The target is a plasmid stabilization system protein from Gemmataceae.

Target sequence: MNSPLQFHPATREEIREAYRWYEQQLTGLGQQFLDDCQNLFALIAESPLRFAFAEDDIREATLKRFPYTVYYRIVADHVRVLAIYHNARGNEPWRLRE

Starting antibody Fv, with each chain numbered sequentially: VH: QVQLVQSGAEVKKPGSSVKVSCKASGGTISVFLVSWVRQAPGQGLEWMGWIIVSEGRTNYAQKFQGRVIITADESSNTAYMELNSLKSEDTAVYYCAKMKIKRRHRGSNLLEATLDIWGQGTMVTVSS VL: DIVLTQTPLSLPVSLGDQASISCRSSQSLEDEYGDSDLHWYLQKPGQSPKLLIYKVSNRASGVPDRFSGSGSGTDFTLKISRVEAEDLGVYFCSQADGQTRITFGAGTKLELK

Here is the predicted structure of the unmutated complex.
Amino acid sequence: MNSPLQFHPATREEIREAYRWYEQQLTGLGQQFLDDCQNLFALIAESPLRFAFAEDDIREATLKRFPYTVYYRIVADHVRVLAIYHNARGNEPWRLRE
Amino acid sequence: QVQLVQSGAEVKKPGSSVKVSCKASGGTISVFLVSWVRQAPGQGLEWMGWIIVSEGRTNYAQKFQGRVIITADESSNTAYMELNSLKSEDTAVYYCAKMKIKRRHRGSNLLEATLDIWGQGTMVTVSS
Amino acid sequence: DIVLTQTPLSLPVSLGDQASISCRSSQSLEDEYGDSDLHWYLQKPGQSPKLLIYKVSNRASGVPDRFSGSGSGTDFTLKISRVEAEDLGVYFCSQADGQTRITFGAGTKLELK
């Protein structure tokens, strides 16, 4: 059974910004980033419990091909995607998102 | 500032059940992990289990498996611990605590776990 | 199952003394990075426990610097450089074996002579 994904508005913008940046590096690279995101989102929807905790009730899952991590919380029968963040950044904005 | 306030003391007969409440203020219980710990008179601390409130998922210490039920009600901002089939050995102060877990190292499955904020405790006395 | 053994069980002191409390685990708590998941709580008389030290040596918020933690592997120590009246109570070590299932030591009661 797939859990529906709900996206924090900041996550949508983070995806758009990463897409634009990768397209500027090489045409088609942004689409590869989006494909990697879609594959990971599908895995999270299928098996939301499979990925490890980052902190408290927030879980993390890293993209296969790109150095980004998705942060999410499970709320009843839904998945709430809180952030997608580059692995090299040392910040925690997803800790404040609900 | 997060605070946990527990229900009042109870006196129970052997074979009965008790349900202790733990109400959060200064924070939303929905994003908490809540642990329950007991302390028999003159004894040490004994971890009973936890709940991840958002997920509704629980984990119980083996000693209490089958007798303890930990729940939460997000609308009242309250967690609960129910202990069934009470015996005189269950006489103790019962604490709820907000649990903090954190991944120790990126790329590791190891966690660190602490109990950062404690309720005031609830004395449960089981006697004939 | 990991057992934490605290010594002494009772530690009589005079105010101003140094105090040292030991926690020994039945198995090493050290991970491959050299970190140990060993924590200390203080329960003052008539109060609930409070987190004092986490990850061996890190003081929790508001904990005075007269408290220090040390150790590795199986042997851990909590030291108080100058005992004050507010430090009296029972000290517990804890661990969760890199997981979330917590166990505690039996406690060490710090009390006046």

All structures and outcomes described here come from computational prediction of the binding interface, not from measurement.

## Step 1: heavy Leu33Phe

Heavy Leu33, in CDR-H1, lies against target Asp56 and Asp57. Swapping it for phenylalanine is predicted to be damaging. The ring reaches target Phe53 and keeps Asp56, but heavy Ile101 loses its packing against both. The bulkier side chain probably crowds a useful neighbour, and the starting design remains the running best.

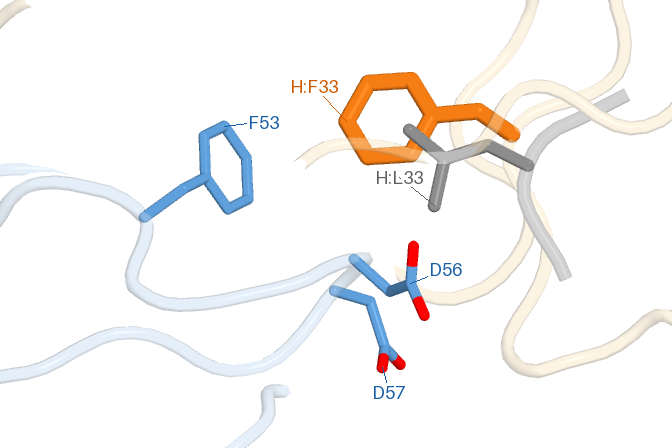
Heavy Leu33Phe near target Phe53, Asp56 and Asp57, with the old side chain gray, the new one orange and target residues blue. Each close-up shows one of several predicted models, with close polar atoms joined by dashes; only those that persist from model to model count as bonds in the text.

## Step 2: heavy Glu55Met

Heavy Glu55, in CDR-H2, forms a salt bridge with target Arg59 and rests against Ile74. With methionine here, the modelled interface deteriorates sharply. No reliable pose emerges, so there are no new contacts to interpret, although the lost charge may play a part.

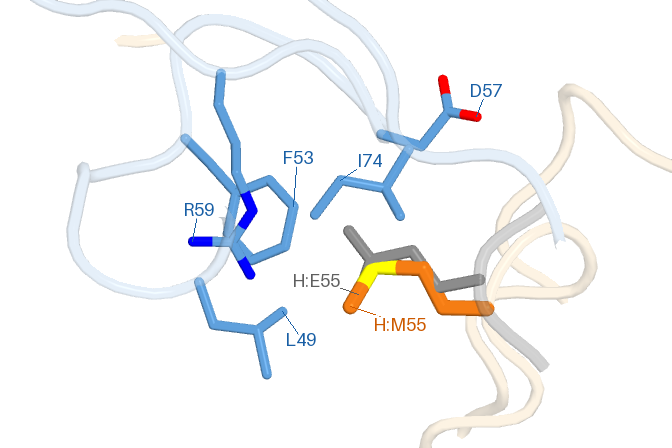
Heavy Glu55Met with target Leu49, Phe53, Arg59 and Ile74.

## Step 3: heavy Ile52Gln

Also in CDR-H2, heavy Ile52 sits against the ring of target Phe53. Glutamine is predicted to be severely damaging, and again the antibody cannot be placed with confidence. A polar amide is plausibly a poor substitute for a branched hydrocarbon beside an aromatic ring.

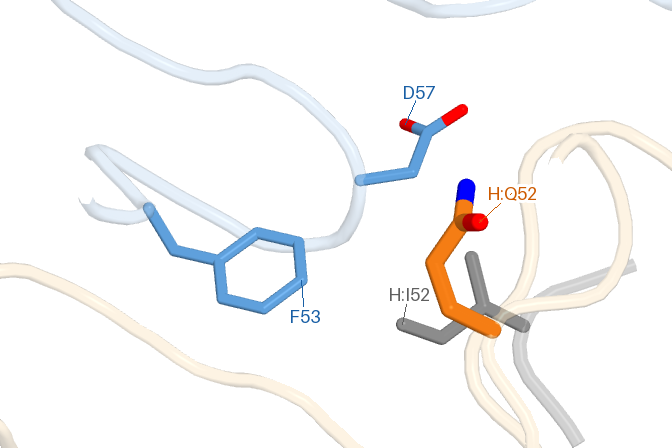
Heavy Ile52Gln with target Phe53 and Asp57.

## Step 4: heavy Phe32Arg

Heavy Phe32, in CDR-H1, has no consistent contact with the target. When it becomes arginine, the modelled interface improves, and this design becomes the running best.

Arg32 lies along target Asp57 and forms salt bridges with Asp57 and Glu98. A long, positive side chain appears to suit this acidic patch well enough to offset the nearby positive charge of target Arg73. Meanwhile, heavy Val31 loses its contact with Arg73, and heavy Glu55 loses its salt bridge to target Arg59.

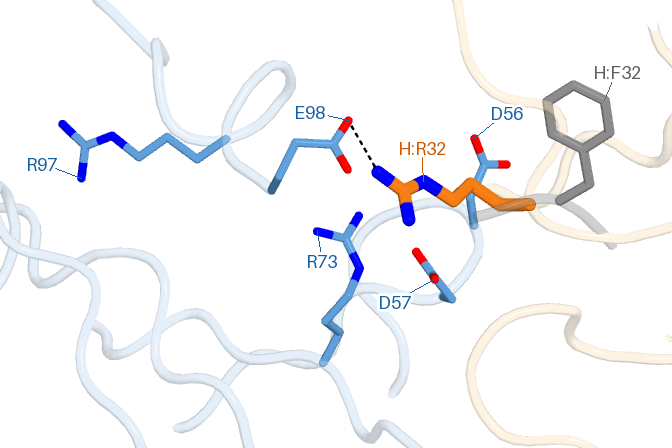
Heavy Phe32Arg with target Asp56, Asp57, Arg73 and Glu98.

## Step 5: heavy Glu55Tyr/Arg57Asp

In the running best, heavy Glu55 touches target Ile74, while heavy Arg57 lies against target Leu49 and near the like charge of Arg59. Changing both CDR-H2 residues is predicted to be damaging, so the pair is dropped.

Tyr55 covers target Leu49 and Ile74, but Asp57 on the heavy chain only grazes Leu49 and Arg59. Heavy Ser54 gains contact with target Val75 and loses its hydrogen bond to target Asp57. The short aspartate may be unable to exploit the opposite charge of Arg59, though neither swap can be blamed alone.

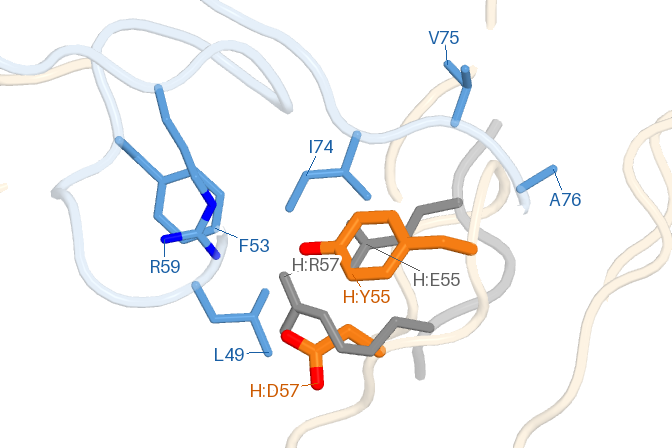
Heavy Glu55Tyr/Arg57Asp with target Leu49, Arg59, Ile74 and Val75.

## Step 6: heavy Leu33His

Heavy Leu33, still against target Asp56 and Asp57, now becomes histidine. The modelled interface deteriorates markedly. His33 hardly reaches Asp56, and heavy Arg32 loses its salt bridge to Asp57, although heavy Glu55 regains its bridge to target Arg59. Together with the phenylalanine result, this suggests that flat rings fit here less well than leucine and disturb their neighbours.

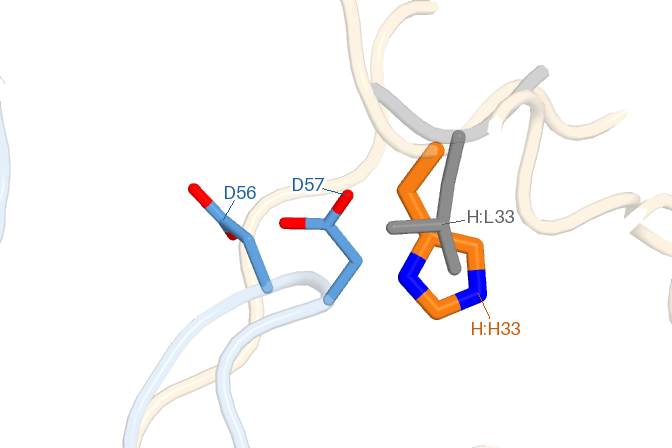
Heavy Leu33His with target Asp56 and Asp57.

## Step 7: heavy Leu111Ala

Heavy Leu111, in CDR-H3, leans on target Phe53. Trimming it to alanine is predicted to be highly damaging. Ala111 makes no lasting contact, heavy Ile101 also comes away from Phe53, and heavy Arg57 leaves target Leu49. The salt bridge from heavy Glu55 to target Arg59 returns without rescuing the design. Leucine probably helps hold a hydrophobic cluster around Phe53 together.

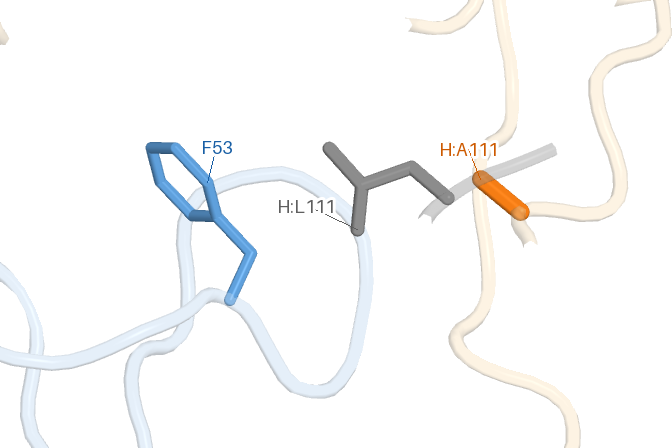
Heavy Leu111Ala with target Phe53.

## Step 8: heavy Glu55Met

This swap is now made on the design carrying Arg32, where heavy Glu55 touches target Ile74 but has no salt bridge. The modelled interface again deteriorates steeply. Met55 keeps the Ile74 contact, while heavy Ser54 loses its hydrogen bond to target Asp57. A broken bridge to target Arg59 cannot be the cause this time, and the contacts do not fully explain so large a setback.

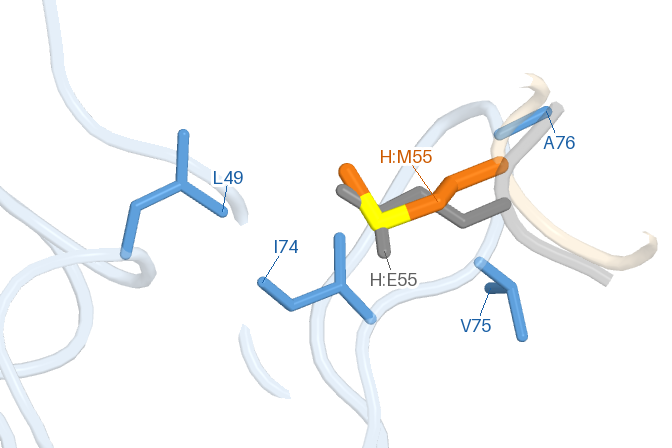
Heavy Glu55Met with target Leu49, Ile74, Val75 and Ala76.

## Step 9: heavy Ile101Leu

Heavy Ile101, in CDR-H3, nestles against target Phe53 and Asp56, and its backbone hydrogen-bonds to Asp56. Leucine is predicted to be tolerated, with no clear change, so the running best keeps isoleucine. Leu101 gives up the packing against Asp56 but retains the Phe53 contact and the backbone bonds. These seem to matter more than where the side chain branches.

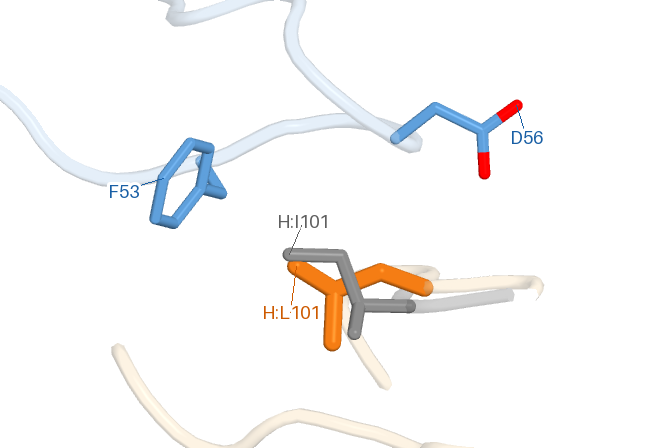
Heavy Ile101Leu with target Phe53 and Asp56.

## Step 10: heavy Glu55Phe/Arg106Trp

Heavy Glu55 rests on target Ile74, and heavy Arg106, in CDR-H3, only brushes target Thr69, Tyr71 and Asn87. Making both aromatic is predicted to be strongly damaging.

Phe55 packs against target Leu49 and Ile74, and Trp106 against Asn87, so the contacts offer no obvious explanation. The swaps cannot be separated, but every design that replaces heavy Glu55 with a larger or more hydrophobic residue has so far fared worse.

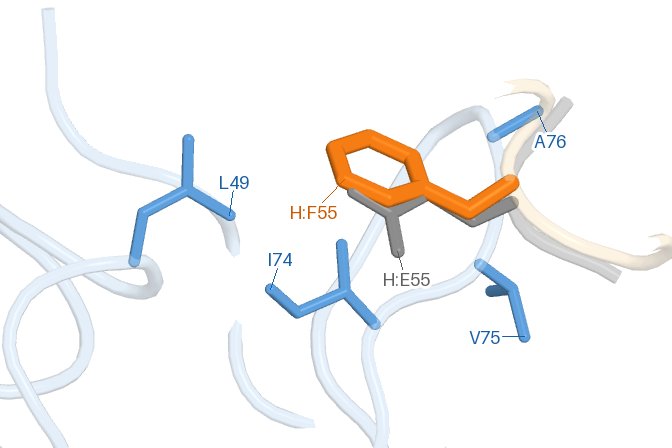
Heavy Glu55Phe with target Leu49, Ile74, Val75 and Ala76.

## Step 11: heavy Lys100Phe/Ile101Arg

Heavy Lys100, in CDR-H3, lies along target Glu55 and forms salt bridges with that residue and Asp56. Next to it, heavy Ile101 touches target Phe53 and Asp56 and bonds to Asp56 through its backbone. The double swap is predicted to be advantageous and joins Arg32 in the running best.

Phe100 still packs against target Glu55, without the salt bridges. Arg101 preserves the isoleucine's contacts and adds a hydrogen bond to the backbone of Asp56, probably because arginine combines a long hydrocarbon stem with a hydrogen-bonding tip. Nearby, heavy Arg32 settles against Asp56 and loses its bridge to target Asp57, which heavy Ile52 now touches. Neither swap is tested alone, so the credit belongs to the pair.

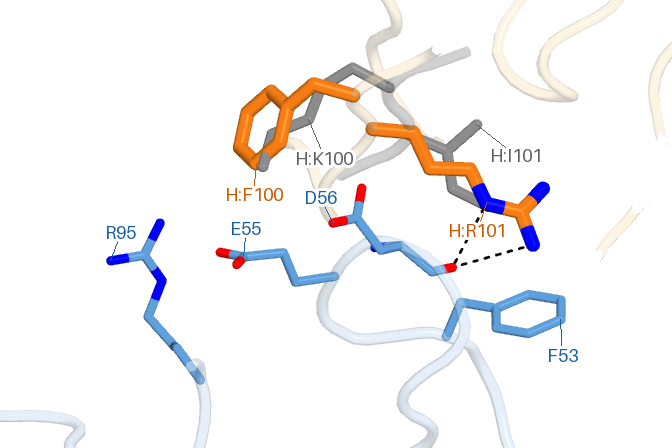
Heavy Lys100Phe/Ile101Arg with target Phe53, Glu55, Asp56 and Arg95.

## Step 12: heavy Ser54Tyr

Heavy Ser54, in CDR-H2, hydrogen-bonds to target Asp57 and the backbone of Ile74, and its own backbone pairs with that of Ala76. With tyrosine in its place the modelled interface improves, giving a new running best.

Tyr54 keeps the bond to Ala76, lays its ring against target Arg73 and Val75, and hydrogen-bonds to Glu98. CDR-H1 also engages the target's C-terminal end: heavy Ile29 meets Leu96 and Glu98, and the backbone of heavy Ser30 bonds to Glu98. The ring likely covers strand surface that serine cannot, while its hydroxyl helps steady this tail.

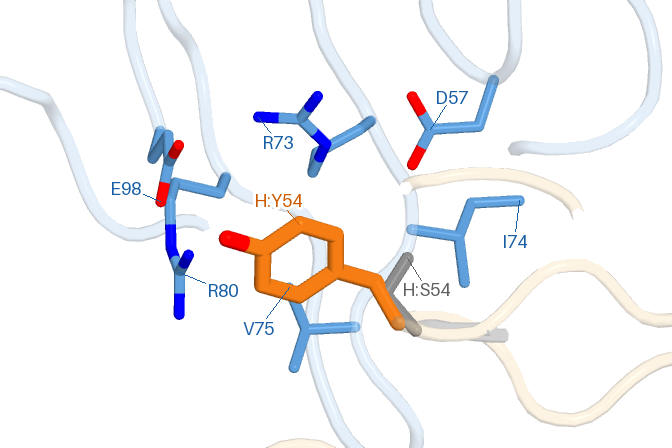
Heavy Ser54Tyr with target Asp57, Arg73, Val75 and Glu98.

## Step 13: heavy Arg101Thr/Arg103Tyr

Heavy Arg101 packs against target Phe53 and Asp56 and hydrogen-bonds to Asp56. Heavy Arg103 touches target Ala54 and Glu60, with a backbone bond to the first and a salt bridge to the second. When both are replaced, the modelled interface deteriorates, and the arginines stay.

Thr101 keeps the hydrogen bonds but loses the packing, while Tyr103 reaches Phe53 and holds on to Ala54 but loses Glu60. Heavy Ile29 also leaves target Glu98, and heavy Lys102 leaves target Glu55. Backbone bonding alone seems insufficient, although either the shorter side chain or the missing salt bridge could be responsible.

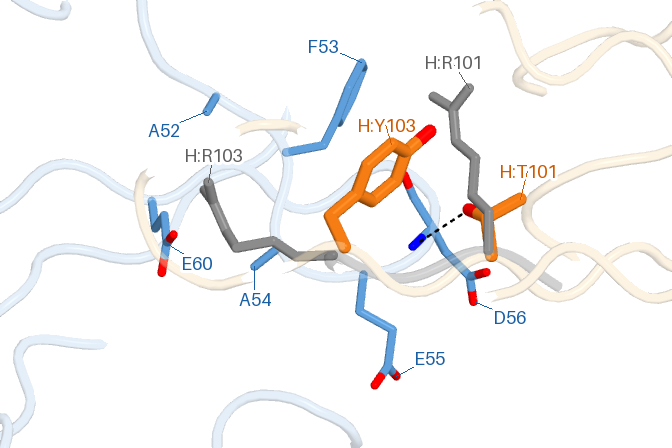
Heavy Arg101Thr/Arg103Tyr with target Phe53, Ala54, Asp56 and Glu60.

## Step 14: heavy Tyr54Asn

Heavy Tyr54 covers target Arg73 and Val75 and hydrogen-bonds to Glu98 and the Ala76 backbone. Asparagine is predicted to be damaging and is not kept. Much like serine, it bonds to target Asp57 and Ala76, and heavy Glu55 recovers its bridge to target Arg59. However, the ring's packing disappears, as does the hold of heavy Ile29 and Ser30 on the tail. This supports the idea that tyrosine's size and reach are what help.

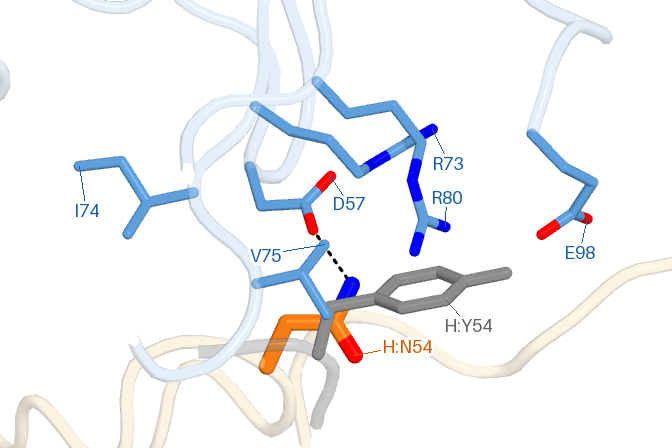
Heavy Tyr54Asn with target Asp57, Arg73, Val75 and Glu98.

## Step 15: heavy Arg32Asp

By now heavy Arg32 lies against target Asp56 and Asp57, forms a salt bridge with Asp56, and hydrogen-bonds to the backbones of Arg95 and Arg97. Reversing its charge is predicted to be severely damaging, and no trustworthy pose is found. Aspartate would likely be repelled by the acidic loop and be too short to reach the tail.

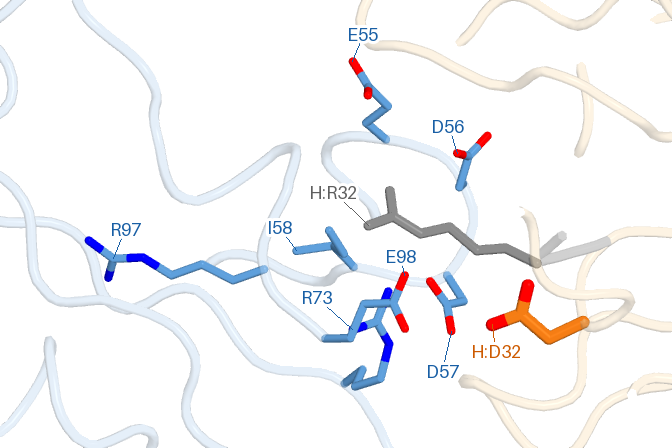
Heavy Arg32Asp, overlaid on the earlier design's pose, with target Asp56, Asp57, Arg73 and Glu98.

## The best design

The overall best is the design from step 12, carrying heavy Phe32Arg/Ser54Tyr/Lys100Phe/Ile101Arg and an unchanged light chain. Its interface is modelled with confidence and is predicted to be far better than the starting one.

Final sequence: VH: QVQLVQSGAEVKKPGSSVKVSCKASGGTISVRLVSWVRQAPGQGLEWMGWIIVYEGRTNYAQKFQGRVIITADESSNTAYMELNSLKSEDTAVYYCAKMFRKRRHRGSNLLEATLDIWGQGTMVTVSS VL: DIVLTQTPLSLPVSLGDQASISCRSSQSLEDEYGDSDLHWYLQKPGQSPKLLIYKVSNRASGVPDRFSGSGSGTDFTLKISRVEAEDLGVYFCSQADGQTRITFGAGTKLELK

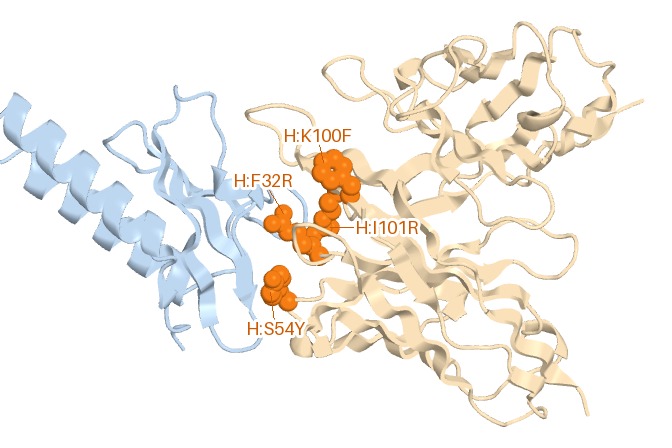
The final complex, with the target pale blue, the antibody pale orange and the changed side chains as orange spheres.

## What this target wants

The predictions favor a heavy chain that grips the target's loop from Phe53 to Asp57, the neighbouring strand and the C-terminal tail. Heavy position 32 suits a long, positive side chain that can link the acidic loop to the tail. Heavy position 54 suits tyrosine, which offers a ring for target Arg73 and Val75 and a hydroxyl for Glu98.

In CDR-H3, the models favor Phe100 and Arg101 as a pair, with Arg103 retained beside target Glu60. Backbone bonds from heavy positions 101 and 103 to target Asp56 and Ala54 persist through every swap made there. Heavy Leu33, Ile52 and Leu111 are best left aliphatic, with Leu111 supplying bulk against target Phe53.

The predictions argue against rings at heavy position 33, glutamine at 52, small polar residues at 54, a negative charge at 32 and trimming at 111. They also favor keeping heavy Glu55, even though its contacts do not explain why.